# Side-chain variation in a nanobody against a DUF1330 domain-containing protein

A proline stood out on the helical face of the target, a DUF1330 domain-containing protein from Gammaproteobacteria, offering a nanobody both a ring to lean on and a backbone to hydrogen-bond with. All structures and binding effects described here were computed, not measured.

Target sequence: MTLLPVFLHIESSPNLQESQAFQQYIGLAPQLMQQYGGVPIASYDVEEALDGGRSPKAFVVVSFPDREAIYAFFNDPAYQAIIPLRDKAFAHLRFFITSERI

Starting nanobody, numbered sequentially rather than by an antibody scheme: EVQLLESGGGEVQPGGSLRLSCAASGFTVDTSLMSWYRQAPGKQREWVSIIFEDGLTFYAESVKGRFTISRDNAKNTLYLQMSSLRAEDTAVYYCARLAKERLGGRDRIILYWGQGTLVTVKP

Folding the sequences together gives this model.
């Protein structure tokens, strides 16, 4: 049986003044995602915002087996304890749950 | 084996102070991510504070300015200094270690919990 995955889409801009917080966060959060089946499948640097608006610096797409896995990741007490580190490490950060459109 | 033993809980009047201690064994606190959580009766356990290996600290908004996390590396002990205590601070407080460990060829993030110590702030 083949199940369609769900995705976590991440828009991010690192806080360049907080490089140590950024390094600490990326040393923990991807591993926590992996423990819930999260696998990064795409990562893009934003080169230009065509509409002249503010844009993130990067987009990342992480595959998860289902949305309950995404919820479990965000509710994990270890992840909750590093959310303040995350907020220091990034100037902009948005998370979206998505699925493939047929 | 990793063990965490909390102490220092008790009853206190509003506005009072307590210092919680967490004696650690099986690892060193100065090379670990150490944290405090609390659980009020009938509620979910919530994060309170964390200290990183480099000494960087964070606090939940509800305790910021009133609580201070620290460690004594020589005694291998984590502390939570609580001041200006309020009735809503009444809870069982848990010490926790956030550890990265290699299991089955993959790195895992694991929380090790202490047994908890009760803090009661009288009405």
């Amino acid at each position: 049986m083949t199940l369609l995955p769900v995705f976590l889409h991440i828009e991010s801009s690192p806080n360049l003044q907080e490089s140590q917080a950024f390094q600490q966060y990326i040393g923990l959060a991807p591993q926590l995602m992996q423990q819930y089946g999260g696998v990064p499948i795409a990562s893009y640097d934003v080169e230009e915002a065509l509409d002249g608006g503010r844009s993130p610096k990067a987009f990342v797409v992480v595959s998860f087996p289902d949305r309950e896995a995404i919820y479990a990741f965000f509710n994990d007490p270890a992840y909750q304890a590093i959310i303040p580190l995350r907020d220091k490490a990034f100037a902009h950060l948005r998370f979206f749950i998505t699925s493939e459109r047929i | 084996e990793v063990q965490l033993l909390e102490s220092g809980g008790g009853e206190v009047q509003p506005g009072g102070s307590l210092r919680l201690s967490c004696a650690a064994s099986g690892f060193t606190v100065d090379t670990s991510l150490m944290s405090w959580y609390r659980q009020a009766p009938g509620k979910q356990r919530e994060w309170v504070s964390i200290i990183f290996e480099d000494g960087l600290t964070f606090y939940a908004e509800s305790v910021k300015g009133r609580f201070t996390i620290s460690r004594d590396n020589a005694k291998n002990t984590l502390y939570l200094q609580m001041s200006s205590l309020r009735a809503e601070d009444t809870a069982v407080y848990y010490c926790a270690r956030l550890a990265k460990e290699r299991l089955g060829g993959r790195d895992r993030i694991i929380l090790y919990w202490g047994q908890g110590t009760l803090v009661t702030v009288k009405p």

That proline, Pro77, met binder Tyr37, Leu111 and Trp113, with Tyr37 supplying the hydrogen bond. Binder Trp47, Ile50, Phe52, Phe58 and Leu98 covered the target's adjoining stretch from Ala78 to Lys88, while all three CDR loops reached the stretch from Gln20 to Gln35. Each round applied mutations to the running best, initially this design.

## Round 1: F52R and R108Y

With F52R and R108Y, predicted binding was greatly reduced. Binder Phe52 had rested against target Leu85, while Arg108 only grazed the target. The variant could not be placed reliably, perhaps because a charge suited that leucine poorly.

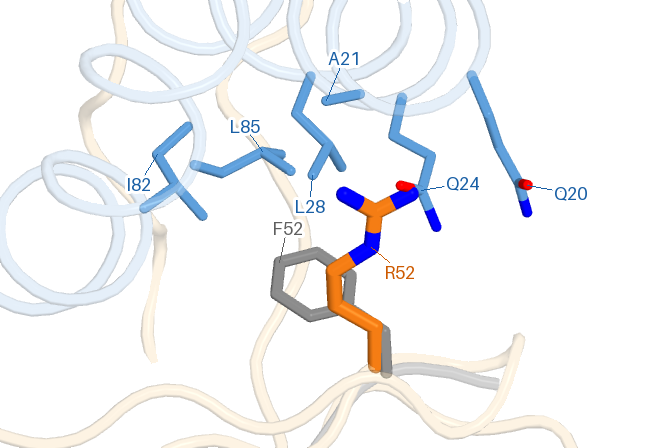
F52R overlaid on the earlier pose near target Leu85, with the old side chain gray, the new one orange and target residues blue. Here and below, any dashes link polar atoms that lie close in one sampled model; the text counts only contacts that most of the models share.

## Round 2: I109T

I109T ranked far lower. In CDR3, Ile109 had packed against target Gln31 and Leu32 and made a backbone hydrogen bond to Gln35. No dependable pose remained, suggesting that the smaller, polar threonine supplied too little hydrophobic surface.

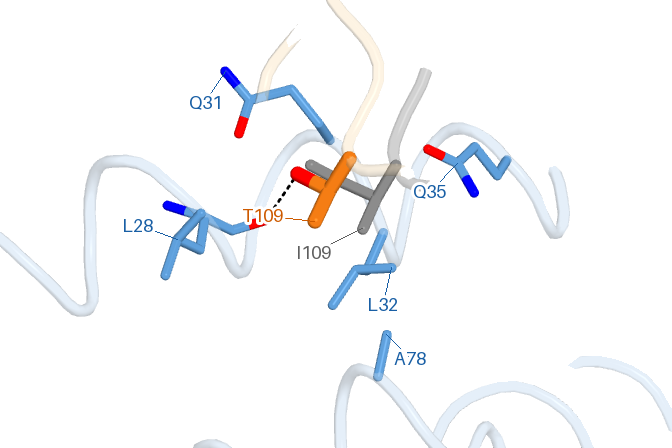
I109T beside target Leu28, Gln31, Leu32 and Gln35.

## Round 3: R106Q, R108K and I109F

R106Q, R108K and I109F were predicted to impair binding severely. Both binder arginines had only brushed the target, so a poor fit of phenylalanine against target Leu32 seemed plausible, although the pose was too uncertain to tell.

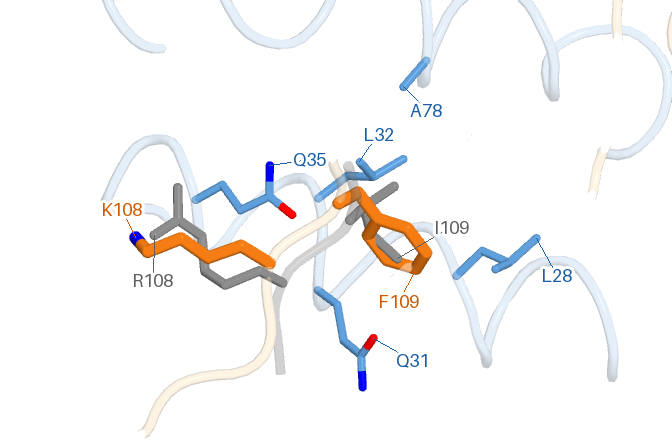
I109F and R108K near target Gln31, Leu32 and Gln35.

## Round 4: L33I, T57I and F58L

L33I, T57I and F58L left predicted binding essentially unchanged and were not kept. Binder Ile33 still met target Leu28, Leu58 retained target Pro84, Leu85 and Lys88, and position 57 remained unengaged. New packing by binder Phe52 and Asp54 may have offset the contact lost between Ile50 and target Ala81.

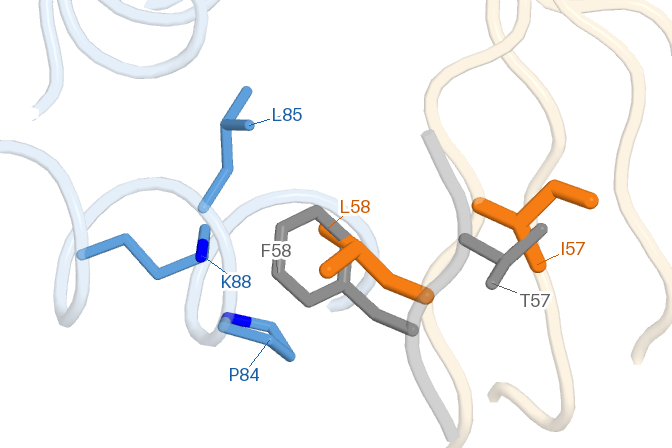
F58L and T57I with target Pro84, Leu85 and Lys88.

## Round 5: F52Q and I109Q

The pair F52Q and I109Q underperformed heavily in silico. Polar amides replaced the hydrophobic side chains that had covered target Leu85 and Leu32, and either loss might explain why no clear pose emerged.

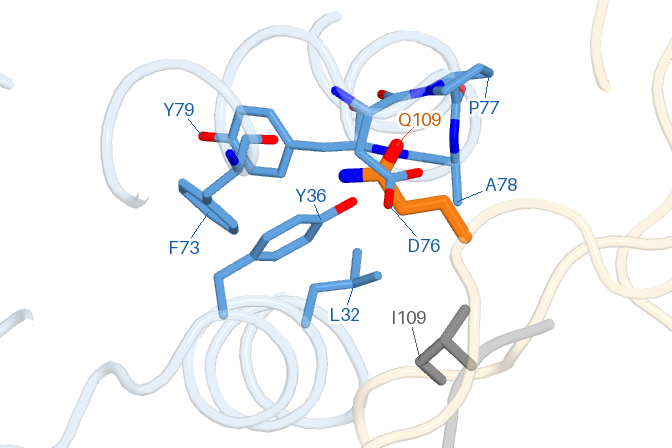
I109Q overlaid on the earlier pose, near target Leu32, Tyr36 and Ala78.

## Round 6: F52L, I109F and I110E

Combining F52L, I109F and I110E sharply reduced predicted binding. Binder Ile110 had made no lasting contact. Positions 52 and 109 stayed hydrophobic, yet the pose became unreliable, hinting that shape also mattered against target Leu85 and Leu32.

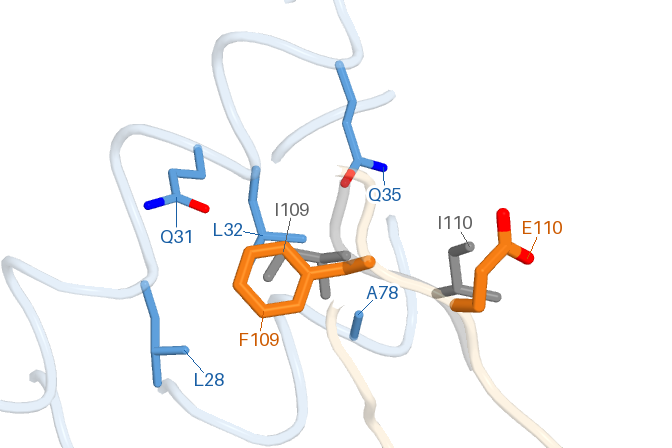
I109F and I110E with target Leu28, Gln31 and Leu32.

## Round 7: E53P and T57I

E53P and T57I were predicted to improve binding, and the variant became the running best. Neither CDR2 position touched the target consistently before or after, so contacts did not explain the gain. Proline may have stiffened the loop, but neither mutation was tested alone.

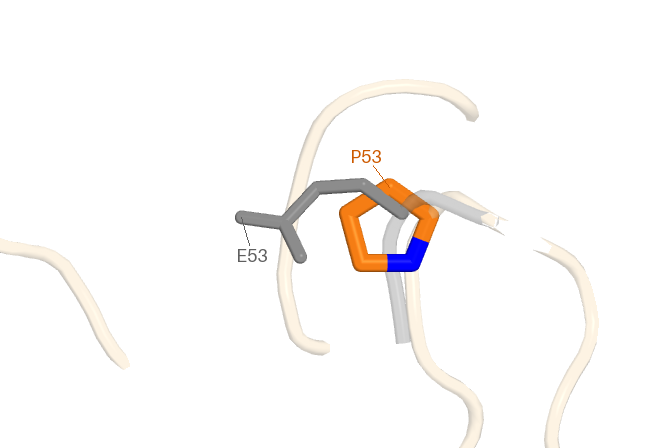
E53P, with no target residue close enough to draw.

## Round 8: L33W and D54Q

The variant carrying L33W and D54Q ranked far lower. Binder Leu33 had touched target Leu28, and Asp54 had faced target Gln20 and Gln24. Larger side chains may have crowded either site, though no trustworthy pose was available to show it.

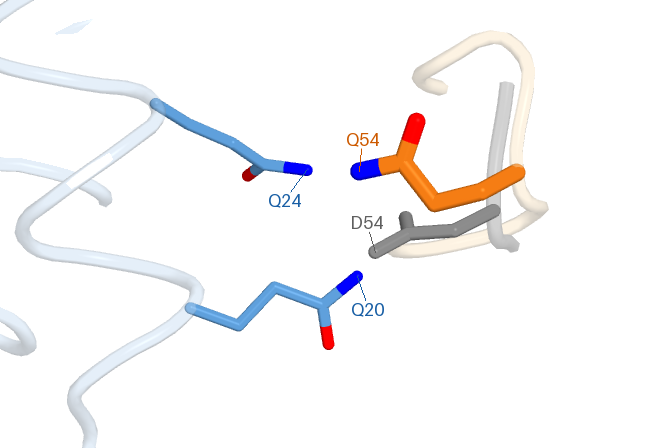
D54Q beside target Gln20 and Gln24.

## Round 9: R108E

R108E outperformed the running best in silico and was carried forward. Arginine and glutamate both lay against target Gln35, so the benefit may have come from altered charge around CDR3 rather than from a new contact.

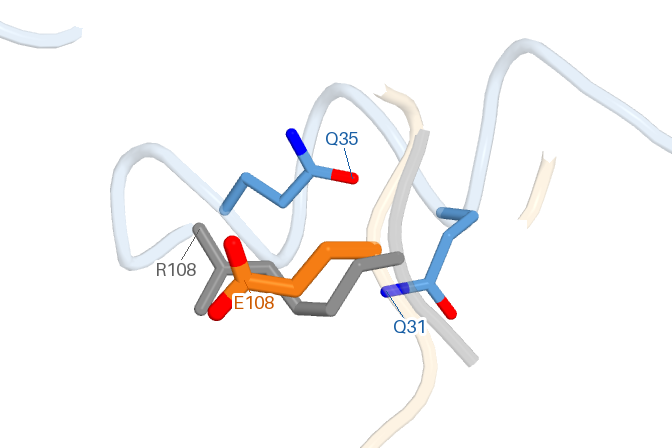
R108E beside target Gln31 and Gln35.

## Round 10: D30G

Predicted binding was about the same after D30G, which was not retained. Neither aspartate nor glycine at this CDR1 position engaged the target steadily.

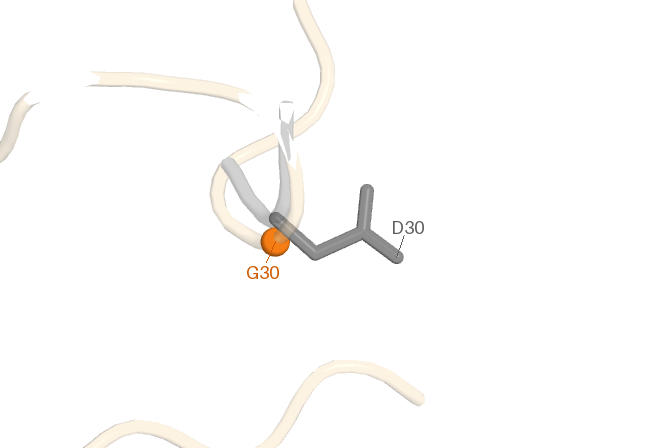
D30G, with no target residue within drawing range.

## Round 11: L98T and K100I

L98T with K100I was predicted to diminish binding greatly. In CDR3, Leu98 had covered target Ala78, and Lys100 had hydrogen-bonded to the backbone of target Gly27. Threonine offers less nonpolar surface and isoleucine has no side-chain donor, so either could have unsettled the pose.

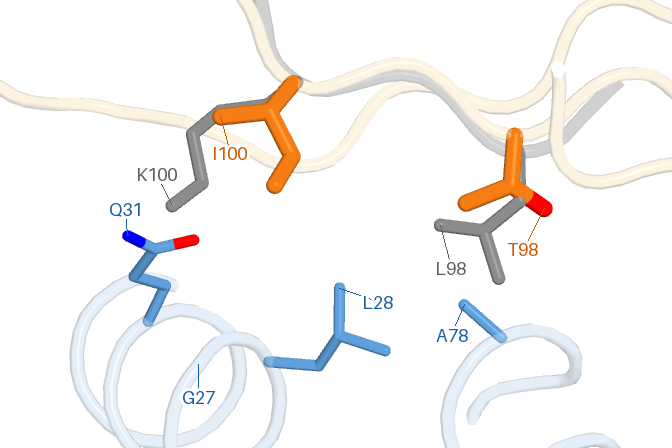
K100I and L98T near target Gly27, Leu28 and Ala78.

## Round 12: D107L

D107L ranked far below the running best. Binder Asp107 had made a backbone hydrogen bond to target Gln31, which leucine could in principle preserve. The absence of a reliable pose suggested that the aspartate side chain mattered too, possibly for loop shape.

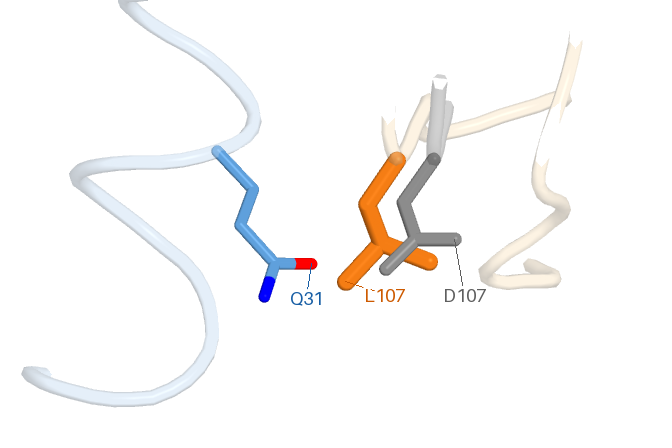
D107L beside target Gln31.

## Round 13: F58D, R106L and L111W

Together, F58D, R106L and L111W strongly reduced predicted binding, leaving no convincing pose. Binder Arg106 had been peripheral, whereas Phe58 had spanned target Pro84, Leu85 and Lys88, and binder Leu111 had met target Pro77 and Ala78. Charge on the first patch or bulk on the second could have been responsible.

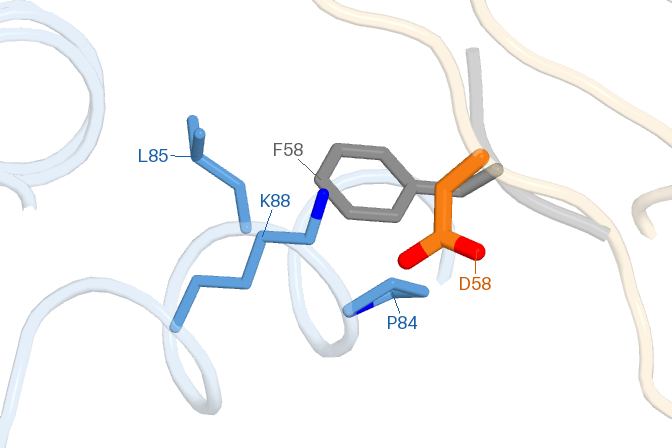
F58D with target Pro84, Leu85 and Lys88.

## Round 14: L33I, L103I and E108R

L33I, L103I and E108R were predicted to boost binding, and all were carried forward. Binder Ile33 kept the contact with target Leu28, Arg108 kept that with target Gln35, and position 103 stayed unengaged. Because E108R undid an earlier gain, one or both isoleucines probably helped, though these contacts did not show how.

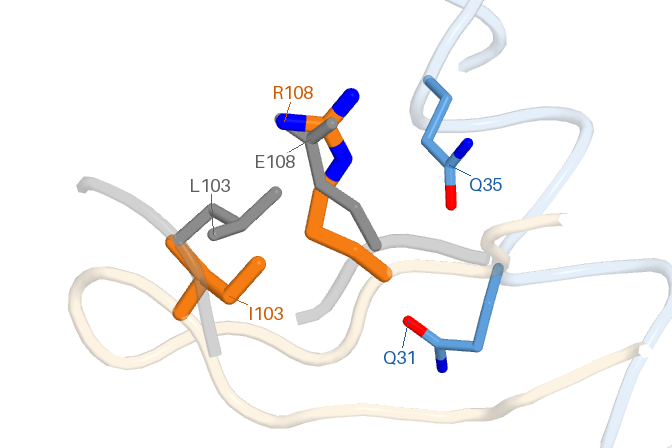
E108R and L103I with target Gln31 and Gln35.

## Round 15: D54H and K100E

D54H and K100E ranked lower. Binder His54 lost the hydrogen bond to target Gln24, and Glu100 lost the one to target Gly27, merely skimming Gln31. Unlike lysine, glutamate cannot donate to a backbone carbonyl, although either lost bond could have contributed.

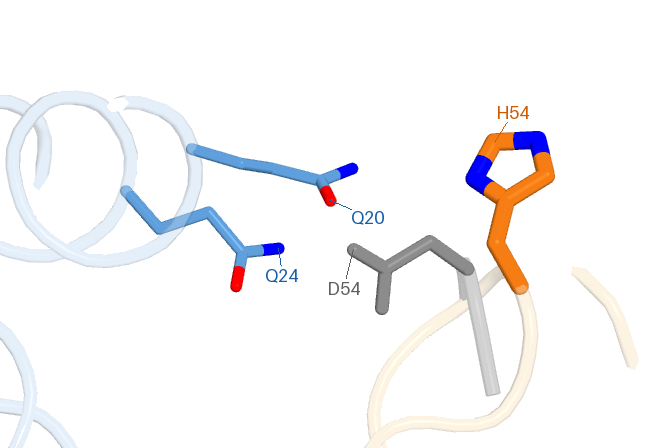
D54H near target Gln20 and Gln24.

## Round 16: D107R

D107R was predicted to impair binding severely. Binder Arg107 made a backbone hydrogen bond to target Gln31, where aspartate had packed. Meanwhile, target Leu28 lost binder Ile109 and gained Lys100, suggesting an unfavorable shift of CDR3.

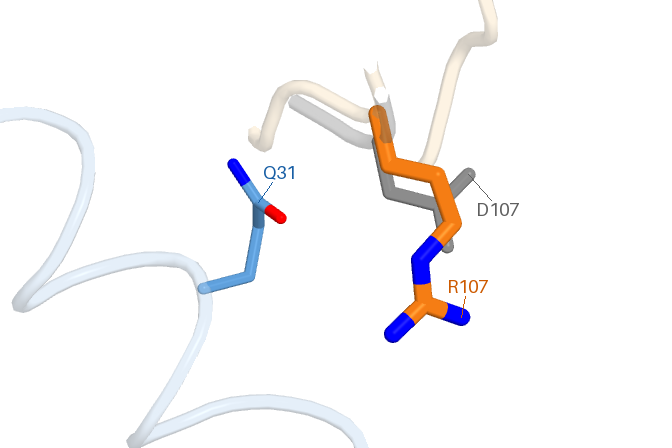
D107R beside target Gln31.

## Round 17: L98H

Predicted binding was drastically reduced by L98H. Binder Leu98 had sat against target Ala78, whose methyl group probably made a poor partner for a polar ring. The variant's placement was uncertain.

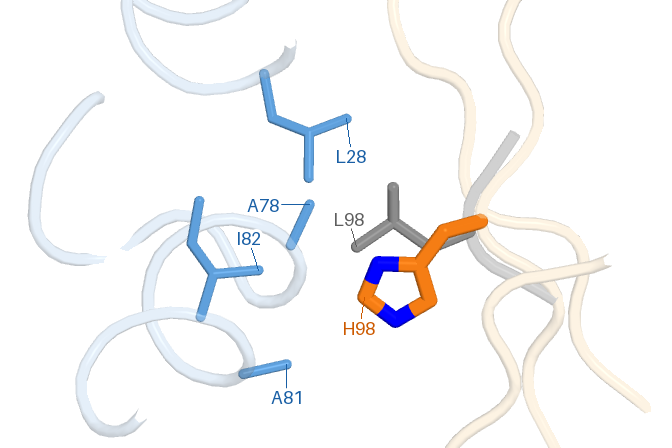
L98H overlaid on the earlier pose, near target Leu28, Ala78, Ala81 and Ile82.

## Round 18: I33F, D54Q and R108L

I33F, D54Q and R108L underperformed by a wide margin in silico. The new residues kept their respective target partners, Leu28, Gln24 and Gln35, but binder Ile109 lost Leu28. The larger Phe33 may have displaced it, though no mutation was isolated.

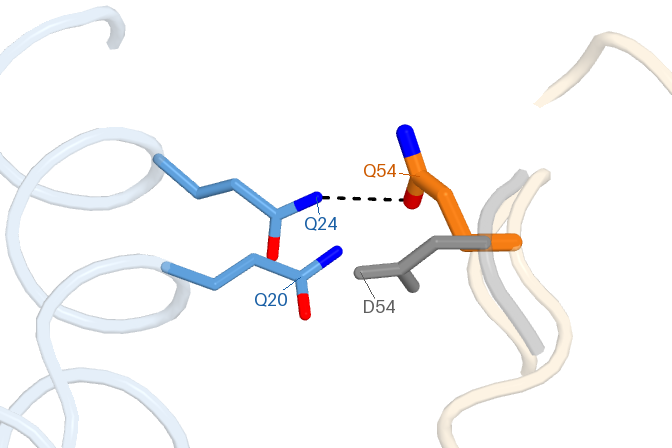
D54Q with target Gln20 and Gln24.

## Round 19: F58L, D107N and R108K

The combination of F58L, D107N and R108K ranked far lower. Binder Leu58 kept its partners, Asn107 traded packing for a backbone hydrogen bond to target Gln31, and Lys108 scarcely reached target Gln35. Binder Phe52 gained target Gln24, while Ile50 and Leu56 lost target Ala81 and Lys88, respectively. Since F58L had been tolerated in round 4, losing Asp107 was a likelier cause.

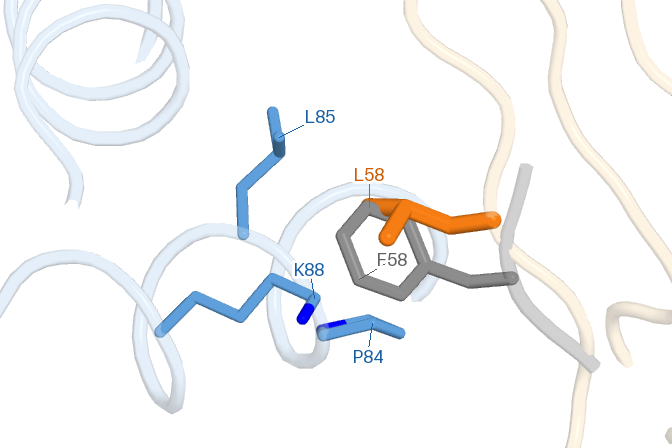
F58L beside target Pro84, Leu85 and Lys88.

## The resulting design and the target's preferences

The round 14 variant was the overall best and ranked far higher than the start, from which it differed by L33I, E53P, T57I and L103I. Its interface was predicted with confidence.

Final sequence: EVQLLESGGGEVQPGGSLRLSCAASGFTVDTSIMSWYRQAPGKQREWVSIIFPDGLIFYAESVKGRFTISRDNAKNTLYLQMSSLRAEDTAVYYCARLAKERIGGRDRIILYWGQGTLVTVKP

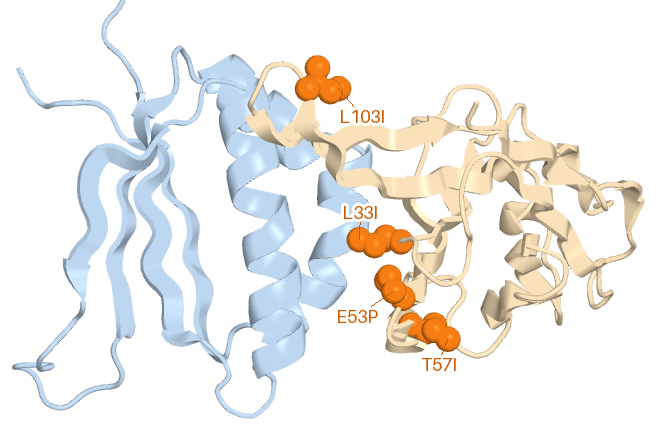
The final complex, with the target pale blue, the binder pale orange and side chains that differ from the start as orange spheres.

The predictions favored close-fitting hydrophobic coverage of both helical stretches. Binder Ile33 and Ile109 shared target Leu28, with Ile109 also reaching Gln31, Leu32 and Gln35. Binder Leu98 and Leu111 supplied aliphatic surface for target Ala78, and binder Phe52 and Phe58 covered target Leu85, although leucine appeared acceptable at 58. The binder's Tyr37, Trp47, Ile50 and Trp113 lined target Pro77, Ala81 and Pro84 but were never varied.

Among polar binder residues, the predictions favored Asp54 toward target Gln24, a donor such as Lys100 toward target Gly27, and Asp107 beside target Gln31. Position 108 accepted either charge. The clearest things to avoid were polar replacements at 98 or 109 and loss of the aspartate at 107. Replacing Phe52 or placing aromatics at 33 or 109 was also disfavored, though only tested in combinations. Predicted gains came with conservative or peripheral mutations that left the central contacts intact.